# Fitting a helical minibinder against the loops of transhydrogenase

How does a helix grip a surface made largely of loops? This site on the beta subunit of bacterial NAD(P) transhydrogenase is rich in proline and glycine, so a binder must cover nonpolar patches while accommodating exposed, polar backbone. The structures and binding effects that follow are model predictions, and experiments might tell a different story.

The target sequence: MPEDAALILGYAQSVIFVPGYGLAVAQAQHQVRELADLLKIKGITVKYAIHPVAGRMPGHMNVLLAEANVPYDELKDLDEINGEFSSTDVAVVIGANDVTNPSARNDKSSPIYGMPILNVDQAQSVIMMKRSMSSGFAGVQNELFFLEKTQMLFGDAKNSVEKIVGEIKDL

The starting binder, 75 residues long: MRLLLRLLRRKARDPDPFVRSAARSYLGWVEERQADPEVRFTVEQLRPLVLEIAAHFGDVDPAETEAILRDVERQ

Co-folded model of the target and the binder:
């Protein structure tokens, strides 16, 4: 529920946003920037974790977030950010799937085994924004969805982020 | 697999830093699986990977994509 996500975010000290193709589909980059601004006003550290193959083309998420005027120093590539998830309160995944799936690291029988991933599963809490439980391009279920610390927000990412923004303003 | 690696190594030298970064990610994936003798690529796993990689870069010649698929199917 957006209300629960707003509480988790409002009490966090650090947040990493993890964009994927679903952010582009929803065209939610401006709403994410607005959410990030609210969090920073509350003293919460905000960074964006950009996987090199997220989206439909190289640099897709970088261009999208630049359109929303996200500061360059908050955009972190995989190598810069992966060590930080284990000390991060909340990871917010927005329309990313296979690039966050722990099976790539842990499951030798997985079609995605060996894929470099963002270590989202190491954050204290995970908020996962997705339209449905459908699998990514690799046809496997993302193990991240089934962790107890993961809150799923199904539906349109723009609407979900807008609701969270409204809830945080009311805290 | 050789043709897929050749494509990825070419992309890893692209002037565009985003293309290089994406190529390094895909290279890591393919090389990790090749290095582990207990891991086998099946044709059913590799076909969608090849198609996704080719689509992601957007400028891979369809003839090259087909050649890579045939190379993968022969293993």

The binder approaches with helix 2, helix 3 and the loop between them. Each mutant is compared with the parent, the best design up to that point.

## Helix 2 and the following loop

What happens if we combine Phe18→Glu, Arg24→Lys and Ser25→Arg in helix 2? Predicted binding is greatly reduced, and the mutant has no reliable placement. In the parent, Phe18 covers the target's Pro58, Gly59 and Asn62, Ser25 touches target Pro52, and Arg24 makes no lasting contact. Putting charges against prolines may be costly, but we cannot separate the three changes.

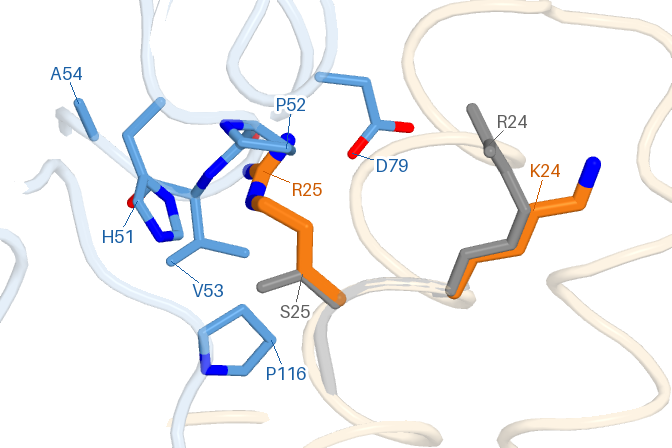
Ser25→Arg and Arg24→Lys are overlaid on the parent's pose near target His51, Pro52 and Val53, with old side chains gray, new ones orange and target residues blue. In every panel, a dashed line is a polar contact in that particular model; the text follows the consensus of the predictions, so the two can differ.

What about Asp36→Val, in the loop? The result is a large predicted gain, and this mutant becomes the parent. Asp36 forms a salt bridge with target Lys108, whereas valine has no steady partner. Elsewhere, binder Trp29 trades target Phe137 for Pro116, and binder Glu32 leaves target Gly114. These shifts do not clearly explain the gain, though an exposed salt bridge is often worth little in water.

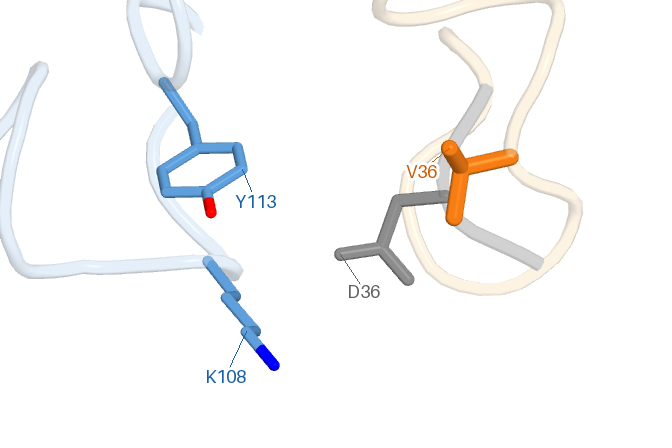
Asp36→Val is shown with target Lys108 and Tyr113.

Does reversing a charge in helix 2, Glu32→Arg, matter? Predicted binding is improved, and we keep the change. Glutamate has no steady contact in the parent, but arginine hydrogen-bonds to the backbone of target Gly114. Its long reach and ability to donate to a carbonyl probably account for the benefit.

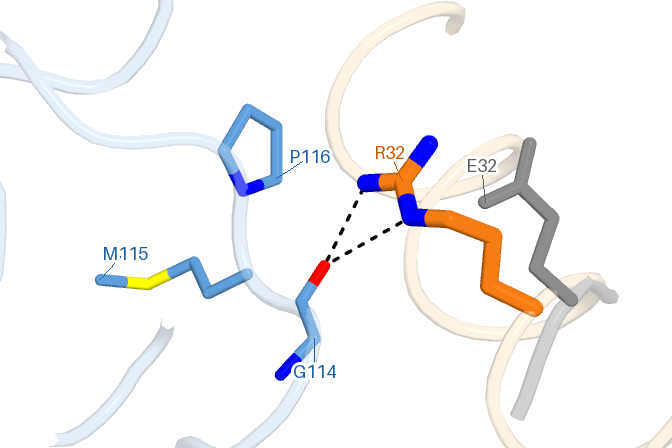
Glu32→Arg appears beside target Gly114, Met115 and Pro116.

## The helix 2 face and its neighbours

How do Phe18→Leu and Ala22→Glu fare together with Leu49→Val in helix 3? The predicted effect is strongly negative, with no convincing complex. The parent's Phe18 and Ala22 both rest on target Pro58, while Leu49 meets target Phe137. A carboxylate may fit poorly beside that proline, although the two smaller hydrophobic residues could also contribute.

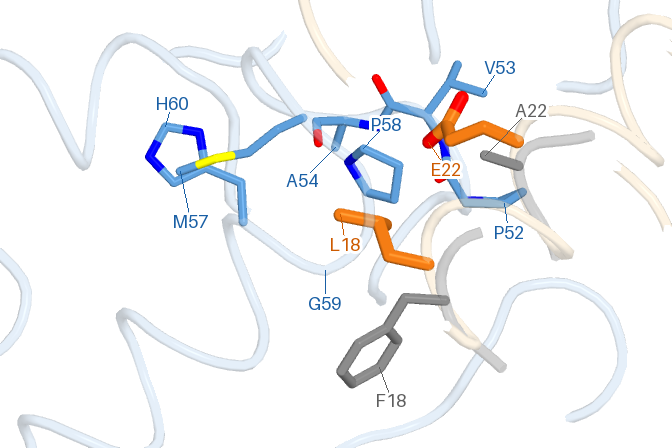
Ala22→Glu and Phe18→Leu are laid onto the parent's pose near target Met57, Pro58 and Gly59.

What does Trp29→Arg do on its own? It brings a large predicted loss, and the binding position becomes uncertain. Tryptophan lies against target Ile112, Gly114 and Met115 and hydrogen-bonds to the backbone of Tyr113. Arginine can donate hydrogen bonds too, so the missing ingredient is probably the broad, rigid, nonpolar ring.

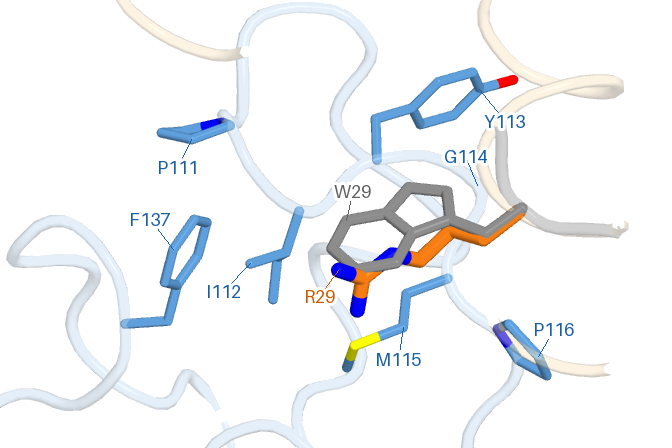
Trp29→Arg is overlaid on the parent's pose beside target Ile112, Tyr113, Gly114 and Met115.

And Arg33→Thr, one turn along? Predicted binding falls sharply, leaving no dependable arrangement. Arg33 hydrogen-bonds to the backbone of target Ser110, Pro111 and Tyr113, and also leans on that tyrosine. Threonine is polar, but presumably too short, and too limited as a donor, to span this loop.

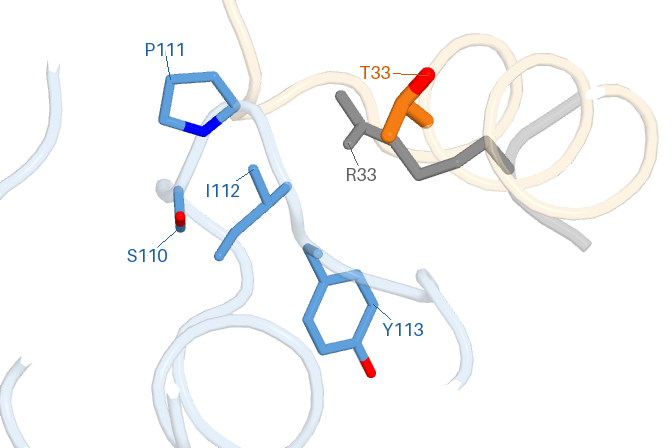
Arg33→Thr is shown with target Ser110, Pro111, Ile112 and Tyr113.

What follows from a longer side chain in the binder's loop, Val39→Leu? Predicted binding is essentially unchanged, so valine stays. Both residues rest against target Lys108 and Tyr113, suggesting that the extra carbon fits but finds nothing new to cover.

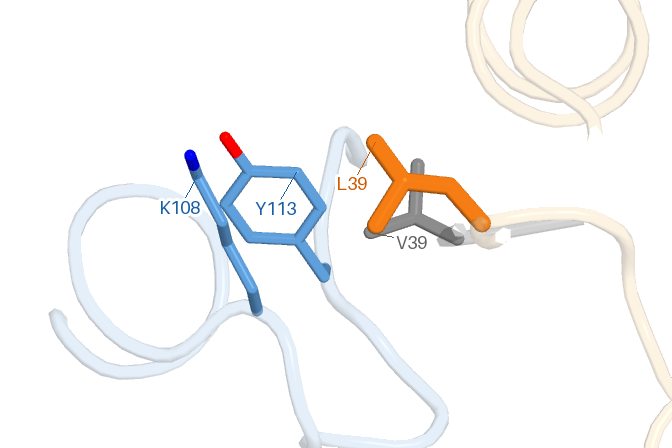
Val39→Leu sits beside target Lys108 and Tyr113.

Suppose we make Phe18→Met, Arg32→Gly and Arg33→Glu at once? We get a large predicted loss and no trustworthy placement. The mutant gives up the ring over target Pro58 and both arginines that bond to the backbone between target Ser110 and Gly114. Glutamate cannot replace those donors, and glycine tends to loosen helices. Position 33 is a likely contributor, given the threonine result, but is not isolated here.

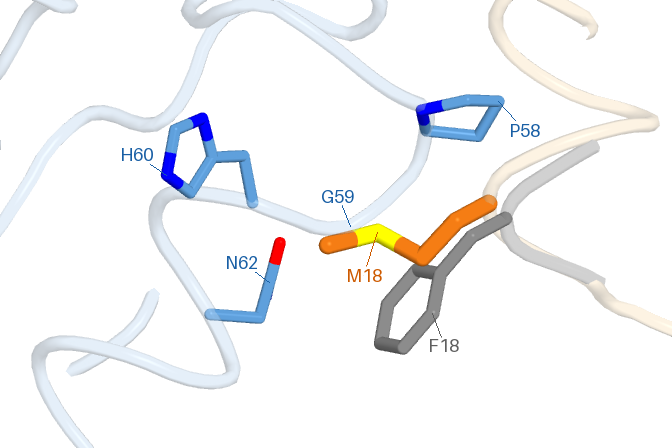
Phe18→Met is laid onto the parent's pose near target Pro58, Gly59 and Asn62.

## Helix 3 and the surface it shares with helix 2

What does a bigger ring in helix 3, Phe57→Trp, do? Predicted binding is reduced. Tryptophan still touches target Pro58, as phenylalanine does, but the binder's neighbouring His56 loses contact with target Val53 and Pro58. The added bulk may push that neighbour away.

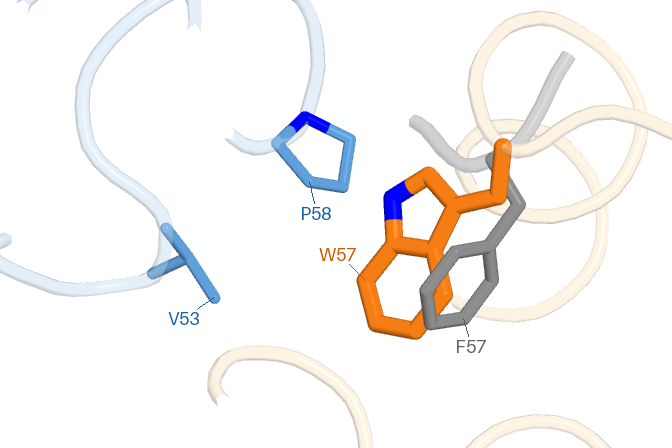
Phe57→Trp is shown with target Val53 and Pro58.

How about Tyr26→Glu, Leu49→Gln and Phe57→Met? The predicted loss is large, and no clear docking emerges. In the parent these residues meet target Val53, Phe137 and Pro58, respectively. Removing two rings and adding polar groups plausibly erodes the nonpolar face, though no single change can be blamed.

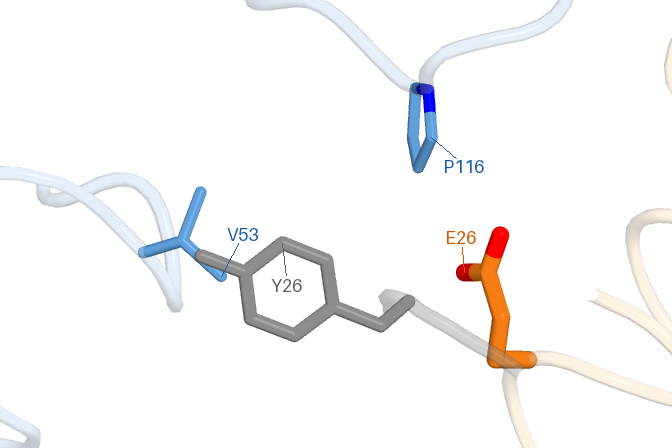
Tyr26→Glu is overlaid on the parent's pose near target Val53 and Pro116.

Where do Phe18→Asn, Arg32→Ala and His56→Phe leave us? The predicted effect is about neutral, and the parent stands. Asn18 keeps target Pro58 and Gly59 but loses Asn62, and Ala32 lacks the bond to target Gly114. Phe56 retains histidine's contacts with target Val53, Met57 and Pro58 and adds target Arg56. Binder Ala22 and Leu49 also lose their contacts. Gains and losses may cancel, and in this combination neither Phe18 nor Arg32 is indispensable.

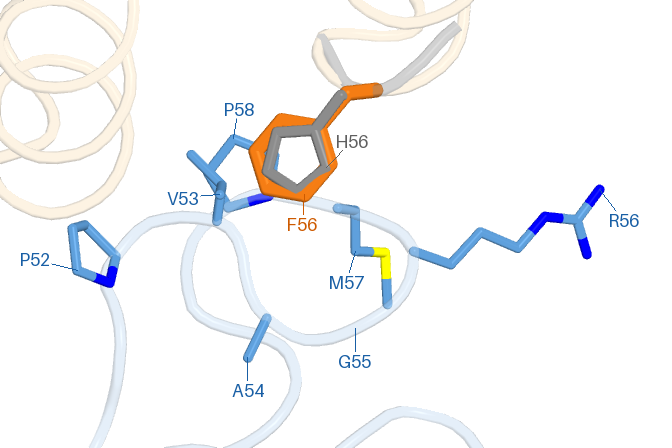
His56→Phe faces target Val53, Arg56, Met57 and Pro58.

What if His56→Phe comes with Ser21→Arg and Val39→Ser instead? Predicted binding is much reduced, with no credible complex. The parent's Ser21 only grazes target Pro52, while Val39 lies against target Lys108 and Tyr113. Since the previous mutant accommodates Phe56, crowding at 21 or lost nonpolar contact at 39 seems the likelier cause.

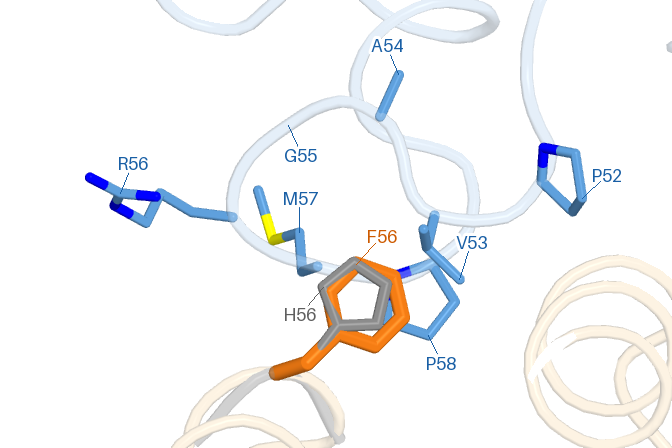
His56→Phe is laid onto the parent's pose along the target loop from Pro52 to Pro58.

What do Phe18→Arg, Gln45→His and His56→Tyr produce? The predicted effect is negative. Yet Arg18 keeps phenylalanine's partners, and His45 adds a backbone hydrogen bond to the existing contact with target Pro111. Tyr56 reaches target Arg56 and bonds to the backbone of target Ala54 and Met57, while binder Ala22 leaves target Pro58. The contacts do not readily explain the loss. New hydrogen bonds may fail to repay the cost of stripping water from polar groups.

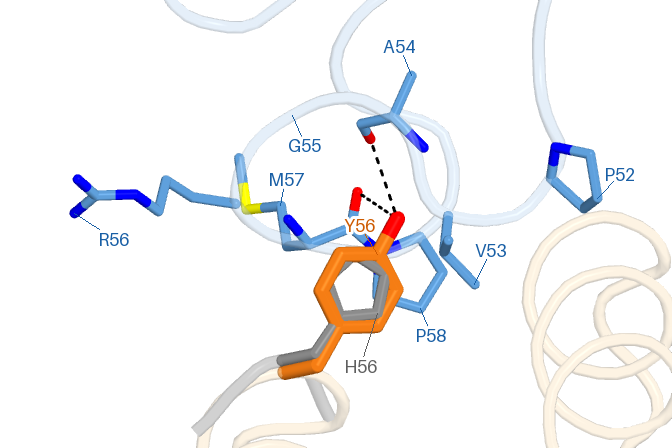
His56→Tyr is shown with target Val53, Ala54, Arg56, Met57 and Pro58.

How does the binder respond to Trp29→Asn, Gln45→Asn and His56→Ile? There is a large predicted loss, and its position is unresolved. The changes remove the ring against target Ile112, Gly114 and Met115, shorten the side chain at target Pro111, and put a branched residue where histidine meets target Val53, Met57 and Pro58. Losing tryptophan could suffice, as the Arg29 mutant suggests, but the others may contribute.

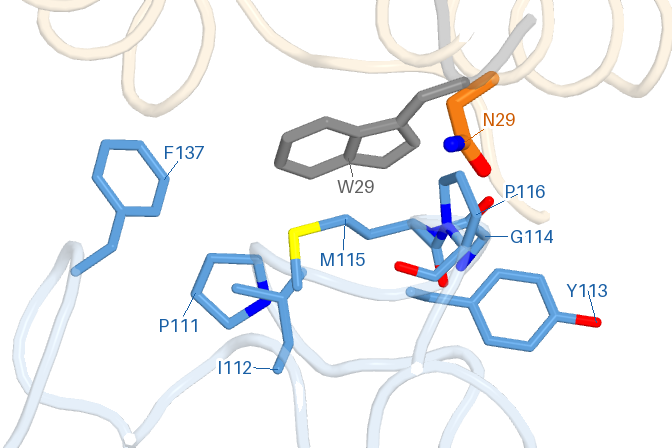
Trp29→Asn is overlaid on the parent's pose beside target Ile112, Tyr113, Gly114 and Met115.

What comes of Ser25→Leu, Glu52→Arg and His56→Phe? Predicted binding is improved, and all three carry forward. Where serine touches only target Pro52, Leu25 also reaches His51, Val53 and Pro116. Arg52 meets target Phe137, as glutamate does, and Phe56 again adds target Arg56, while binder Ala22 loses target Pro58. Fuller nonpolar coverage is a plausible reason, and arginine may suit an aromatic neighbour better than glutamate, but the credit belongs to the set.

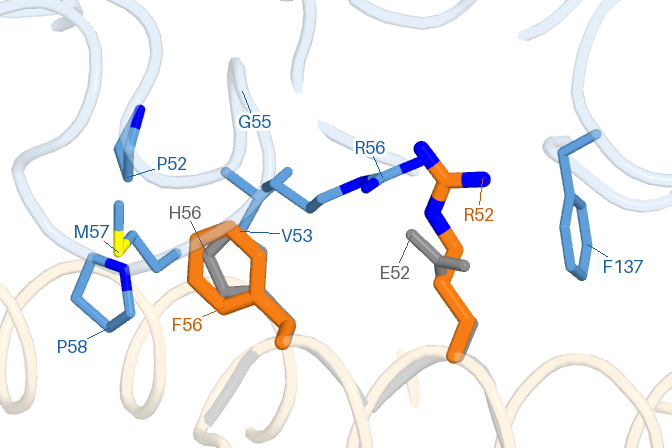
His56→Phe and Glu52→Arg are shown with target Val53, Arg56, Met57, Pro58 and Phe137.

Does Leu49→Met make a difference in helix 3? Predicted binding stays about the same, so leucine remains. It only brushes target Phe137 in this parent, and methionine has no steady contact, suggesting that the position now contributes little directly.

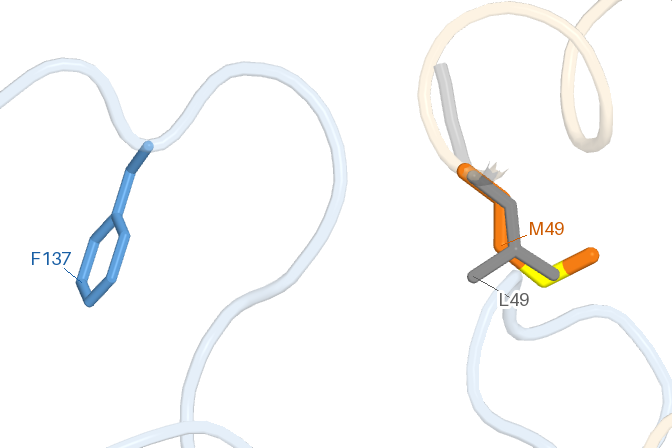
Leu49→Met appears near target Phe137.

## The whole interface

The best design carries Ser25→Leu, Glu32→Arg, Asp36→Val, Glu52→Arg and His56→Phe. Its predicted binding is greatly improved over the start, and its interface is modelled with confidence.

Its sequence: MRLLLRLLRRKARDPDPFVRSAARLYLGWVERRQAVPEVRFTVEQLRPLVLRIAAFFGDVDPAETEAILRDVERQ

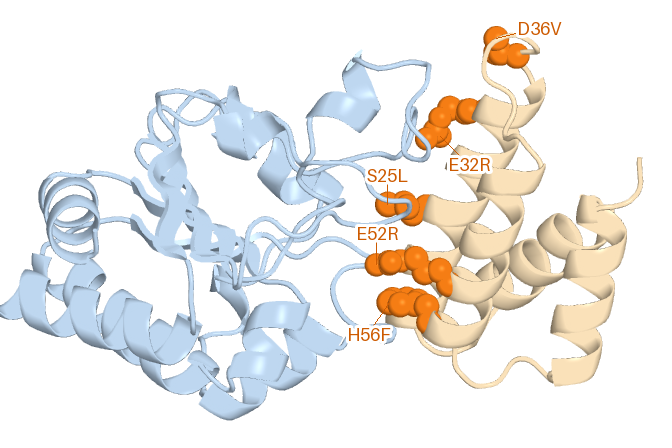
The final complex shows the target in pale blue and the binder in pale orange, with side chains that differ from the start as orange spheres.

So what does this target want? Along its loop from Ser110 to Met115, the predictions favor a broad aromatic at binder position 29 and a long hydrogen-bond donor at 33, with tryptophan and arginine the only residues that hold up among those tried. Arginine at 32 adds a useful backbone bond. Nearby, they favor valine over aspartate at 36, and accept valine or leucine at 39.

Around the target's Pro52, Val53 and Pro58, the predictions favor a largely nonpolar binder face: Phe18, Val19, Leu25, Tyr26, Phe56 and Phe57. Binder Gln45 and Arg52 border the interface at target Pro111 and Phe137. Several of these are untested individually or supported only in combination.

The predictions argue against replacing Trp29 or Arg33 and against enlarging Phe57 to tryptophan. More tentatively, they discourage new charges on the face that covers the target's Pro52, Val53 and Pro58, even when extra hydrogen bonds come with them.